# Tuning an antibody Fv against a DUF4406 protein from Flavobacterium

The surface this antibody covers is mostly helical: a patch of aromatic and aliphatic side chains, bordered by acidic residues and short polar loops. It belongs to a DUF4406 domain-containing protein from an unclassified Flavobacterium. Every structure and binding effect described here is a computational prediction, not a measurement.

Target sequence: MKQSIYIAGKVTGLDFEEVTAKFQEAETMLLEQNWKTIVNPIKLINNPAEEWHTAMEKCLAALTNCEAIYMLPCSVDSPGAKLELQFAMDNNIDIYYELENLEVEPEIL

Starting Fv: VH: QVQLQQPGAELVKPGASVKLSCKASGYTFTDSFINWVKQRPGQGLEWIGNVNPKRGKTNYNEKFKNKATLTVDTSSSTAYMQLSSLTSDDSAFYYCVREYITVFEYWGQGTLVTVSA VL: EIVMTQAAPSVPVTPGESVSISCRSSKSFGADGGYFGLNWFLQRPGQSPQLLIYRMSIRYSGVPDRFSGSGSETAFTLRTSRVEAEDVGVYYCMQTLQGTVTFGSGTKLELK

Here is the predicted structure of the unmutated complex.
């Protein structure tokens, strides 16, 4: 059952409106896949000027309460997303990856 | 005021099991991980494992996977560690530790386990 | 597995001296904030450990400002200035974000 998922991706060094749109697109897609609660860190922080360590603490606190993390393709270039991914692995939080092309079919094993 | 209450001592026989308790107060029990740490007298600290009280998920140090079992009772805000098949090597202090987002903030007083015939 | 090494098992000090305690990891944490899970503790005789520094450099509430932490990649340092008698004990570094939790072997701060 799909309960709670956290969206991880690159935020630092990007235009706030561009980042907001990127995370909103992912949130909309996850809603369509029947996730009950989606944690969007852009909405969680809601302050582009917030100090990085403070923002990261809030994000990890929210991630701790999620059953899954959803890794956007831009995560490979993001120190914050890499930290969140390592935290998820250390805490047995399920990991999902978005392919660079949103139209790519998931692999079936 | 955050507190982790542990019994001061447990005397047990070789080959037996013991279940150590850690009663939390002063915070929302399900908001933080509980870690367990071993320290033999006069020696260093070893991480045993942790539990996420909200989800009941555990992680273990590989060294302790067959020795320790971590559980929680959220209705009583209590974490437990069961140590099995006790030997003299298990004689040590055992601490429970509240971890908030990578920070081992609050430590219990520790329980001294003595394994003696 | 990450090994945290504190090469000095003890450091003798005189009250009022400044002292540094070193901790080295077997694997680089990098510049990506991997040190986010780096803690320092003091264990006074007969007591449980107490948190001094978290996230490599942030003093925990109530810790005197004579304590500071720093480091990069694999090398981390706890410094205390104007050592007081209450600072005697064993200092441990610890890391949390590399798959397991590991402690350094400890460095005992002793009065001369």

Numbering runs sequentially along each chain, without an antibody scheme. In the starting model, the light chain covers the region around target W52, E57 and L83, CDR-H3 lies against target L60 and A61, and CDR-H2 reaches the edge at target N65, E67 and N92. Each mutant is built on, and compared with, the best design so far, which I call the template.

## Heavy T58H/light R55I

Swap in heavy T58H/light R55I and the Fv is predicted to be a much weaker binder. In the template, the backbone of heavy T58 in CDR-H2 hydrogen-bonds to target N92, and light R55 in CDR-L2 forms a salt bridge with target E57. The mutant cannot be placed reliably on the target. Isoleucine cannot keep that charge pair, which makes it the natural suspect, although the two mutations are not separated.

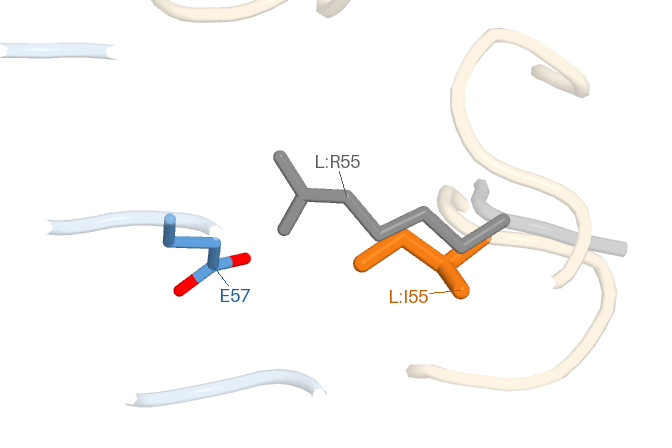
Light R55I near target E57, with the old side chain in gray, the new one in orange and the target in blue. In every panel, a dashed line is a polar contact in that particular model; the discussion ignores those that don't recur across predictions.

## Heavy Y100L

Predicted affinity after heavy Y100L turns out far lower. This CDR-H3 tyrosine only grazes target E57 and A61, yet with leucine the binding mode becomes uncertain. Such slight contacts don't explain the loss; perhaps the ring supports the loop's shape.

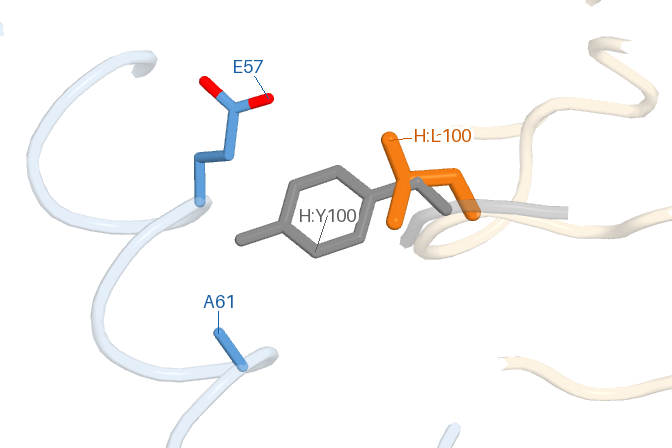
Heavy Y100L beside target E57 and A61.

## Heavy R55K/light R55W

Versus the template, heavy R55K/light R55W is computed to bind worse. The heavy arginine, in CDR-H2, rests against target E67, while the light one pairs with target E57. Lysine preserves the charge at the first site, and tryptophan removes it at the second. With no dependable model of the mutant complex, I can't apportion the loss.

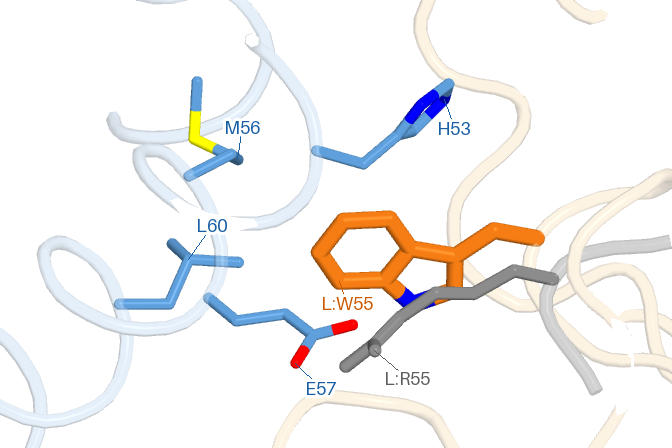
Light R55W with target H53, M56, E57 and L60.

## Light R55Y/L97N

The modelled interaction of light R55Y/L97N loses a great deal of strength against the template, and the mutant's orientation is unresolved. Tyrosine offers target E57 no countercharge. Asparagine puts a polar amide where light L97, in CDR-L3, makes hydrophobic contact with target L83 and F87. Either change could be costly.

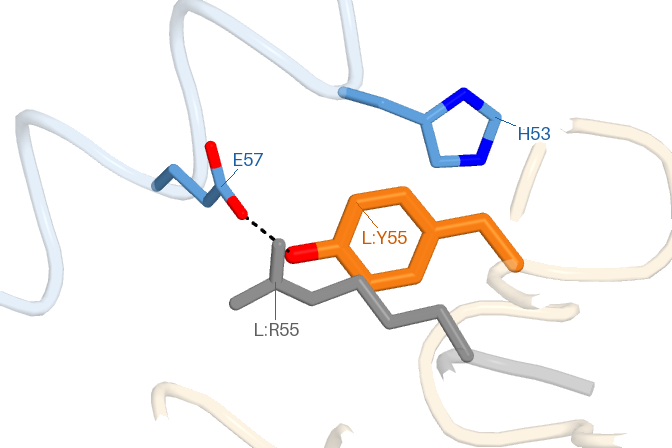
Light R55Y near target H53 and E57.

## Heavy I101F

Put in heavy I101F and the Fv ends up a far weaker binder in the prediction. The CDR-H3 isoleucine nestles against target L60 and A61, whereas the phenylalanine mutant has no trustworthy placement. Both residues are hydrophobic, so I infer that size and shape matter here.

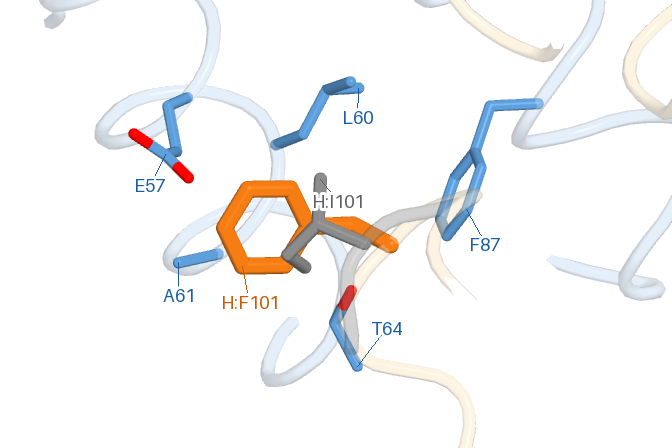
Heavy I101F among target E57, L60, A61, T64 and F87.

## Light Q98G

Computed affinity following light Q98G is higher. The CDR-L3 glutamine brushes target Q86 and D90, and glycine retains only a faint contact with the latter. The larger changes lie elsewhere. Heavy K57 trades its hydrogen bond to the target N92 backbone for packing against that residue and a salt bridge with target D94. Light F36 reaches target E57, and light G99 loses its backbone hydrogen bond to target D90. Glycine may let the loop relax and the Fv reseat. This mutant becomes the template.

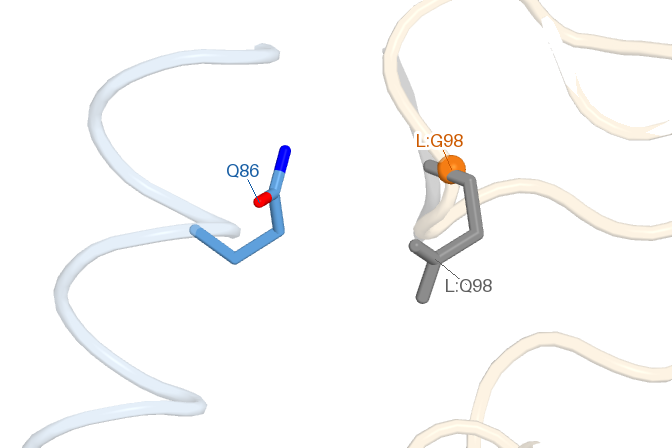
Light Q98G beside target Q86.

## Heavy I101S

Compared with the new template, heavy I101S is predicted to bind far worse. No reliable complex emerges, but a small polar serine is unlikely to replace isoleucine's contact with target L60 and A61. Together with the phenylalanine result, this suggests a site suited to a medium-sized aliphatic side chain.

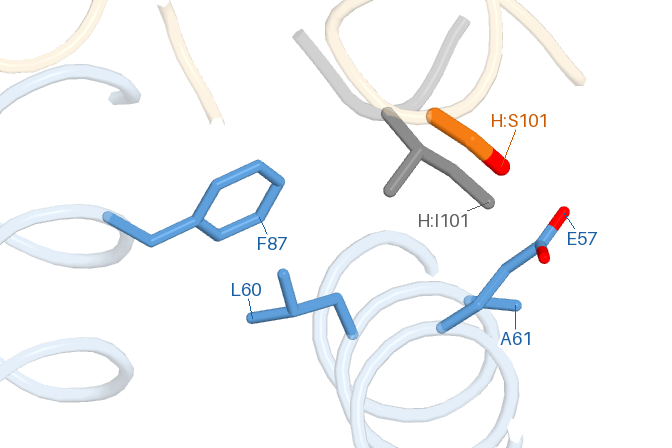
Heavy I101S laid onto the template's pose, with target E57, L60, A61 and F87.

## Light R55G

The interaction made by light R55G is expected to be much weaker than the template's. Glycine removes the side chain that both lies against target E57 and pairs with its charge, and the docking becomes uncertain. This time the mutation stands alone, so the loss belongs to light R55, most plausibly through its salt bridge.

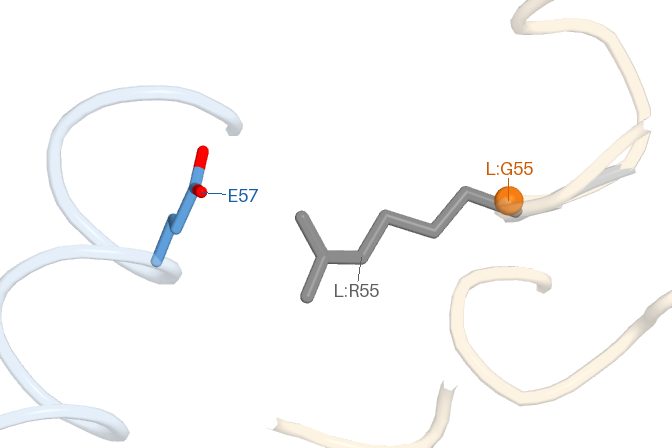
Light R55G superimposed on the template's pose, next to target E57.

## Heavy G56L

Swap in heavy G56L and the Fv comes out a stronger predicted binder. Neither glycine nor leucine at this CDR-H2 position keeps a steady contact with the target. Elsewhere, heavy N59 gains a hydrogen bond to target N92 and heavy I101 meets target T64, while heavy K57 loses its salt bridge with target D94. The effect looks indirect, possibly through loop conformation. The leucine is carried forward.

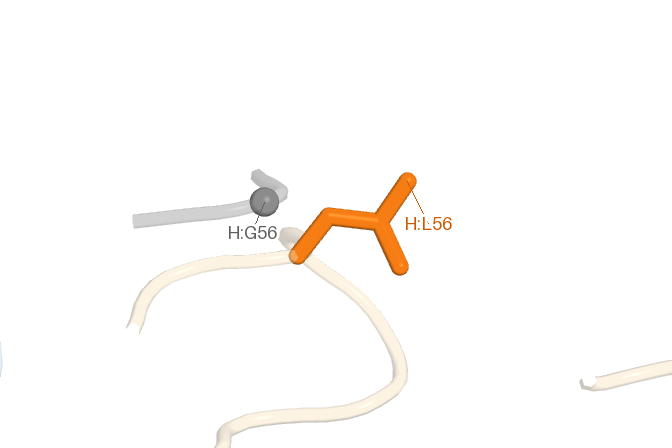
Heavy G56L, with no target residue near enough to be drawn.

## Light G33F/F36L

Modelled affinity after light G33F/F36L turns out lower. In the template, light F36 spreads across target W52, H53, M56, E57, L60 and L83; leucine merely skims L60 and L83. The new ring at light 33, also in CDR-L1, finds target K82, L83 and Q86, but light L97 loses contact with target F87. My reading is that the added ring fails to make up for the one removed.

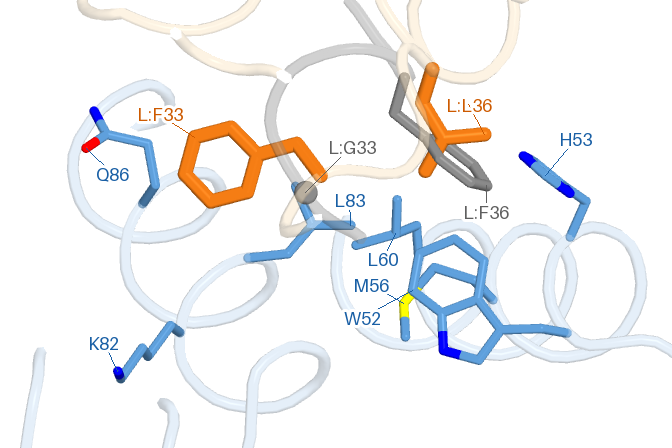
Light G33F/F36L with target W52, H53, M56, L60, K82, L83 and Q86.

## Heavy T102Y

Against the template, heavy T102Y binds better in the calculation. The CDR-H3 threonine contacts target F87. Tyrosine keeps that contact and extends to target D90, lying against it and hydrogen-bonding to it. A ring tipped with a hydroxyl seems well matched to a phenylalanine beside a carboxylate.

The CDR-H2 contacts also rearrange. Heavy N52 gains hydrogen bonds to target N92 and the N91 backbone, and heavy R55 settles against target N92. Heavy N59 gives up its bonds to target D90 and N92, and on the other chain light L97 leaves target F87. The tyrosine joins the template.

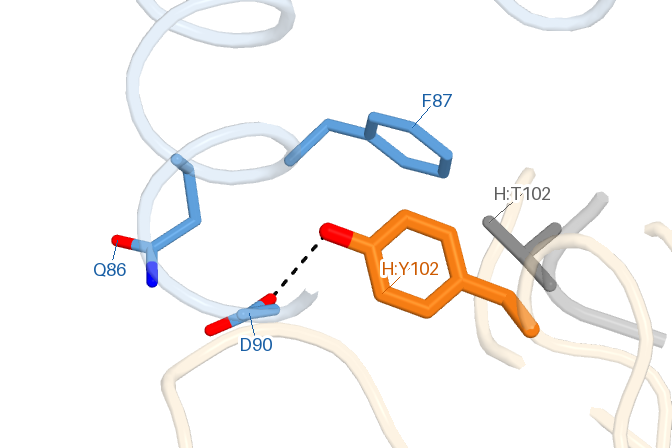
Heavy T102Y with target Q86, F87 and D90.

## Heavy F33G

The predicted interaction loses strength with heavy F33G. The CDR-H1 phenylalanine leans on target N91, whereas glycine makes no lasting contact. Heavy N52 also loses its hydrogen bond to target N92, and light A31 and D32 come away from target P79 and W52, respectively. Some bulk here may help keep the whole Fv seated.

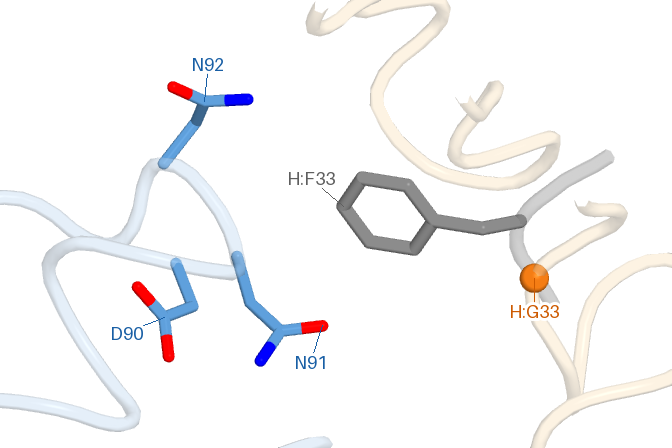
Heavy F33G near target D90, N91 and N92.

## Heavy K54R

Introduce heavy K54R and the Fv is predicted to bind much like the template. By now this CDR-H2 lysine has only glancing contact with target T64 and N65. Arginine adds a hydrogen bond to the target T64 backbone, while heavy R55 loses contact with target E67. The changes may offset each other, and the template keeps its lysine.

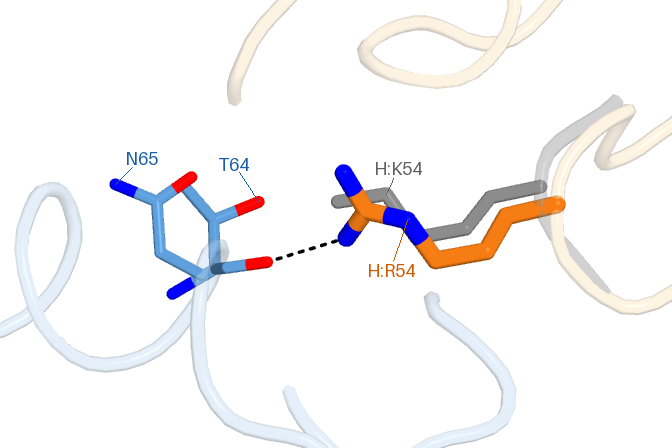
Heavy K54R beside target T64 and N65.

## Heavy N52W/light F36N

Computed affinity following heavy N52W/light F36N falls sharply, and the mutant's position on the target is uncertain. Bulky tryptophan replaces the CDR-H2 asparagine that hydrogen-bonds to target N91 and N92. Meanwhile, a small amide replaces the light-chain ring covering target H53, M56, E57, L60 and L83. Both look like poor chemical matches, and their effects can't be disentangled.

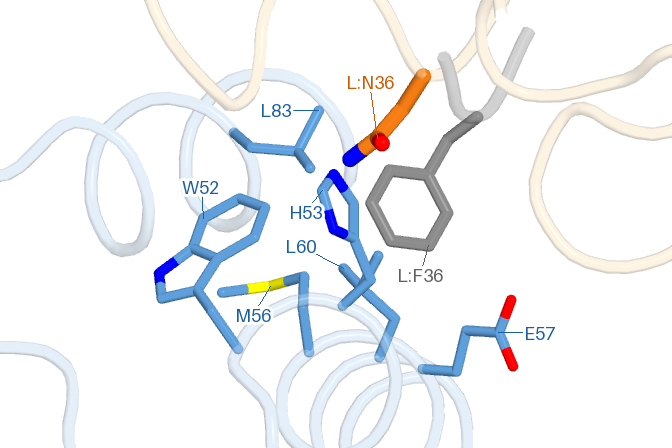
Light F36N with target W52, H53, M56, E57, L60 and L83.

## Light F36V

Versus the template, light F36V is expected to bind worse. Of the broad patch under the phenylalanine, valine reaches only target L83. Light A31 also loses its packing with target P79, as does light R55 with target E57. This single mutation suggests that hydrophobicity is not enough without the ring's reach, consistent with the leucine and asparagine mutants.

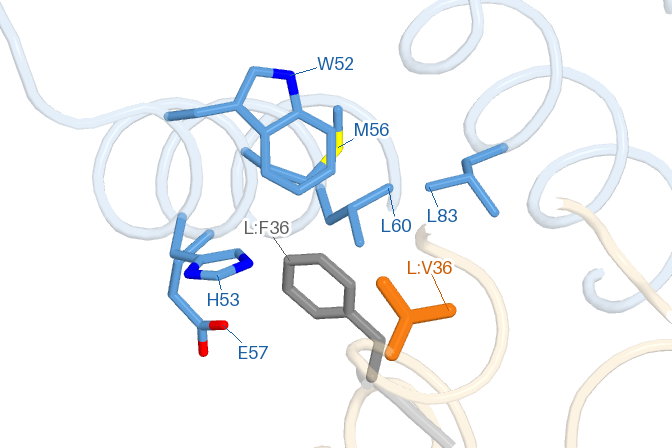
Light F36V facing target W52, H53, M56, E57, L60 and L83.

## Heavy K57S/light R55N

The modelled interaction of heavy K57S/light R55N is far weaker than the template's. At heavy 57 in CDR-H2, serine hydrogen-bonds to target N92 where lysine lies against it. At light 55, asparagine hardly reaches target E57, and the salt bridge is gone.

New hydrogen bonds link heavy K54, heavy Y102 and light G34 to target T64, F87 and H53, respectively, while heavy N52, heavy R55 and light A31 lose contacts with target N92, E67 and P79. Given light R55G, the missing charge pair is the likeliest cause, although the serine may contribute.

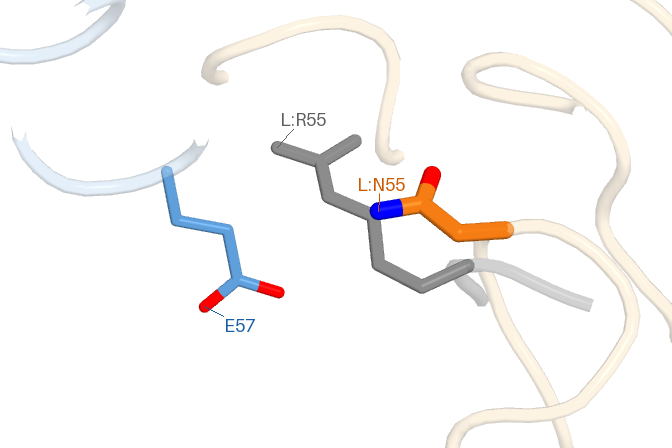
Light R55N next to target E57.

## Heavy F33L/light D32E

Swap in heavy F33L/light D32E and the Fv ends up a stronger binder in the model. In CDR-L1, glutamate keeps the aspartate's contact with target W52 and adds a hydrogen bond to target H53, presumably through its extra methylene. Heavy L33 sits more loosely than the phenylalanine, just brushing target D90 and N91, but unlike glycine it retains bulk. Heavy Y102 gains a hydrogen bond to the target F87 backbone, and light A31 leaves target P79. Neither mutation can take the credit alone, and both enter the template.

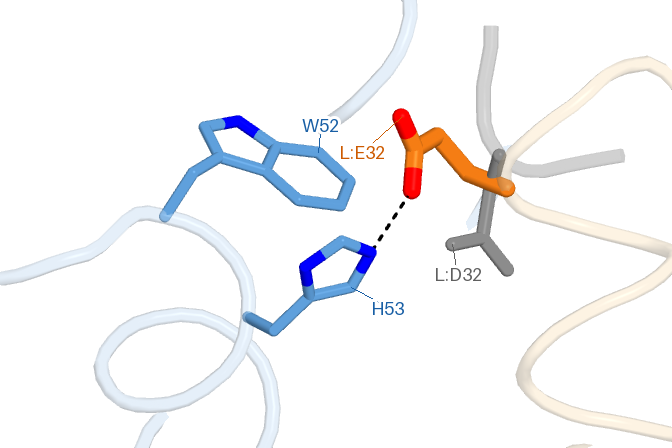
Light D32E with target W52 and H53.

## Light G98D

Predicted affinity after light G98D turns out lower. In this template, the glycine backbone hydrogen-bonds to target D90; aspartate loses that bond and only grazes target Q86. Repulsion between the carboxylates is plausible. Since glycine also outperforms neutral glutamine, the loop may simply sit better without a side chain here.

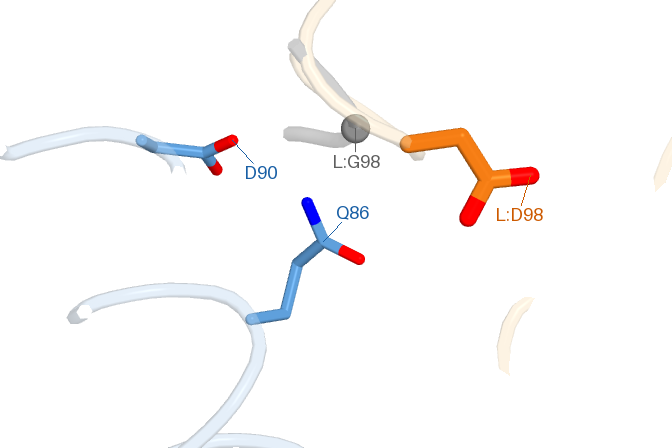
Light G98D near target Q86 and D90.

## Heavy F33L/G56L/T102Y with light D32E/Q98G

The best design carries these five mutations. It is predicted to bind far better than the starting Fv, and its interface is modelled with confidence.

Final Fv: VH: QVQLQQPGAELVKPGASVKLSCKASGYTFTDSLINWVKQRPGQGLEWIGNVNPKRLKTNYNEKFKNKATLTVDTSSSTAYMQLSSLTSDDSAFYYCVREYIYVFEYWGQGTLVTVSA VL: EIVMTQAAPSVPVTPGESVSISCRSSKSFGAEGGYFGLNWFLQRPGQSPQLLIYRMSIRYSGVPDRFSGSGSETAFTLRTSRVEAEDVGVYYCMQTLGGTVTFGSGTKLELK

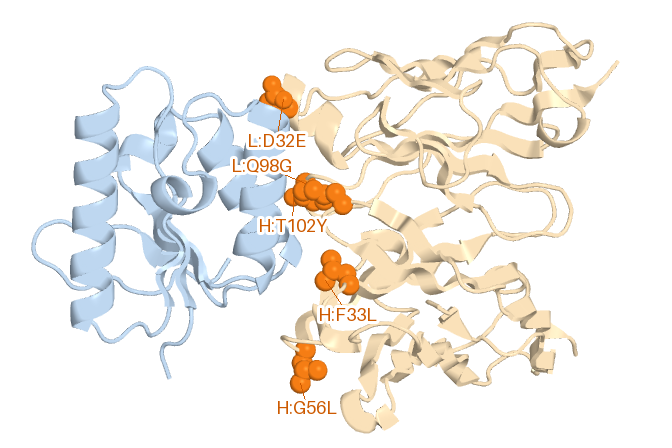
The whole final complex, with the target in pale blue, the binder in pale orange and the side chains that differ from the start as orange spheres.

## What this target wants from a binder

The predictions favor three anchors on the helical face: arginine at light 55 to pair with target E57, phenylalanine at light 36 to span the patch from target W52 to L60 and across to L83, and isoleucine at heavy 101 against target L60, A61 and F87. Tyrosine is preferred on both sides of that isoleucine, at heavy 102 to engage target F87 and D90, and at heavy 100 for reasons the contacts leave open.

Around the rim, the models favor hydrogen bonding. Light E32 reaches target H53, the backbones of light G98 and G99 meet target D90, and heavy N52 and R55 engage the target around N92. Leucine at heavy 56 appears to help indirectly, and leucine is accommodated at heavy 33, at least alongside light E32.

The predictions argue against neutralizing light 55, shrinking light 36, making heavy 101 aromatic or small and polar, stripping heavy 33 to glycine, or placing an acid at light 98. An extra hydrogen bond does not by itself promise better predicted binding, especially when an anchor is lost along the way.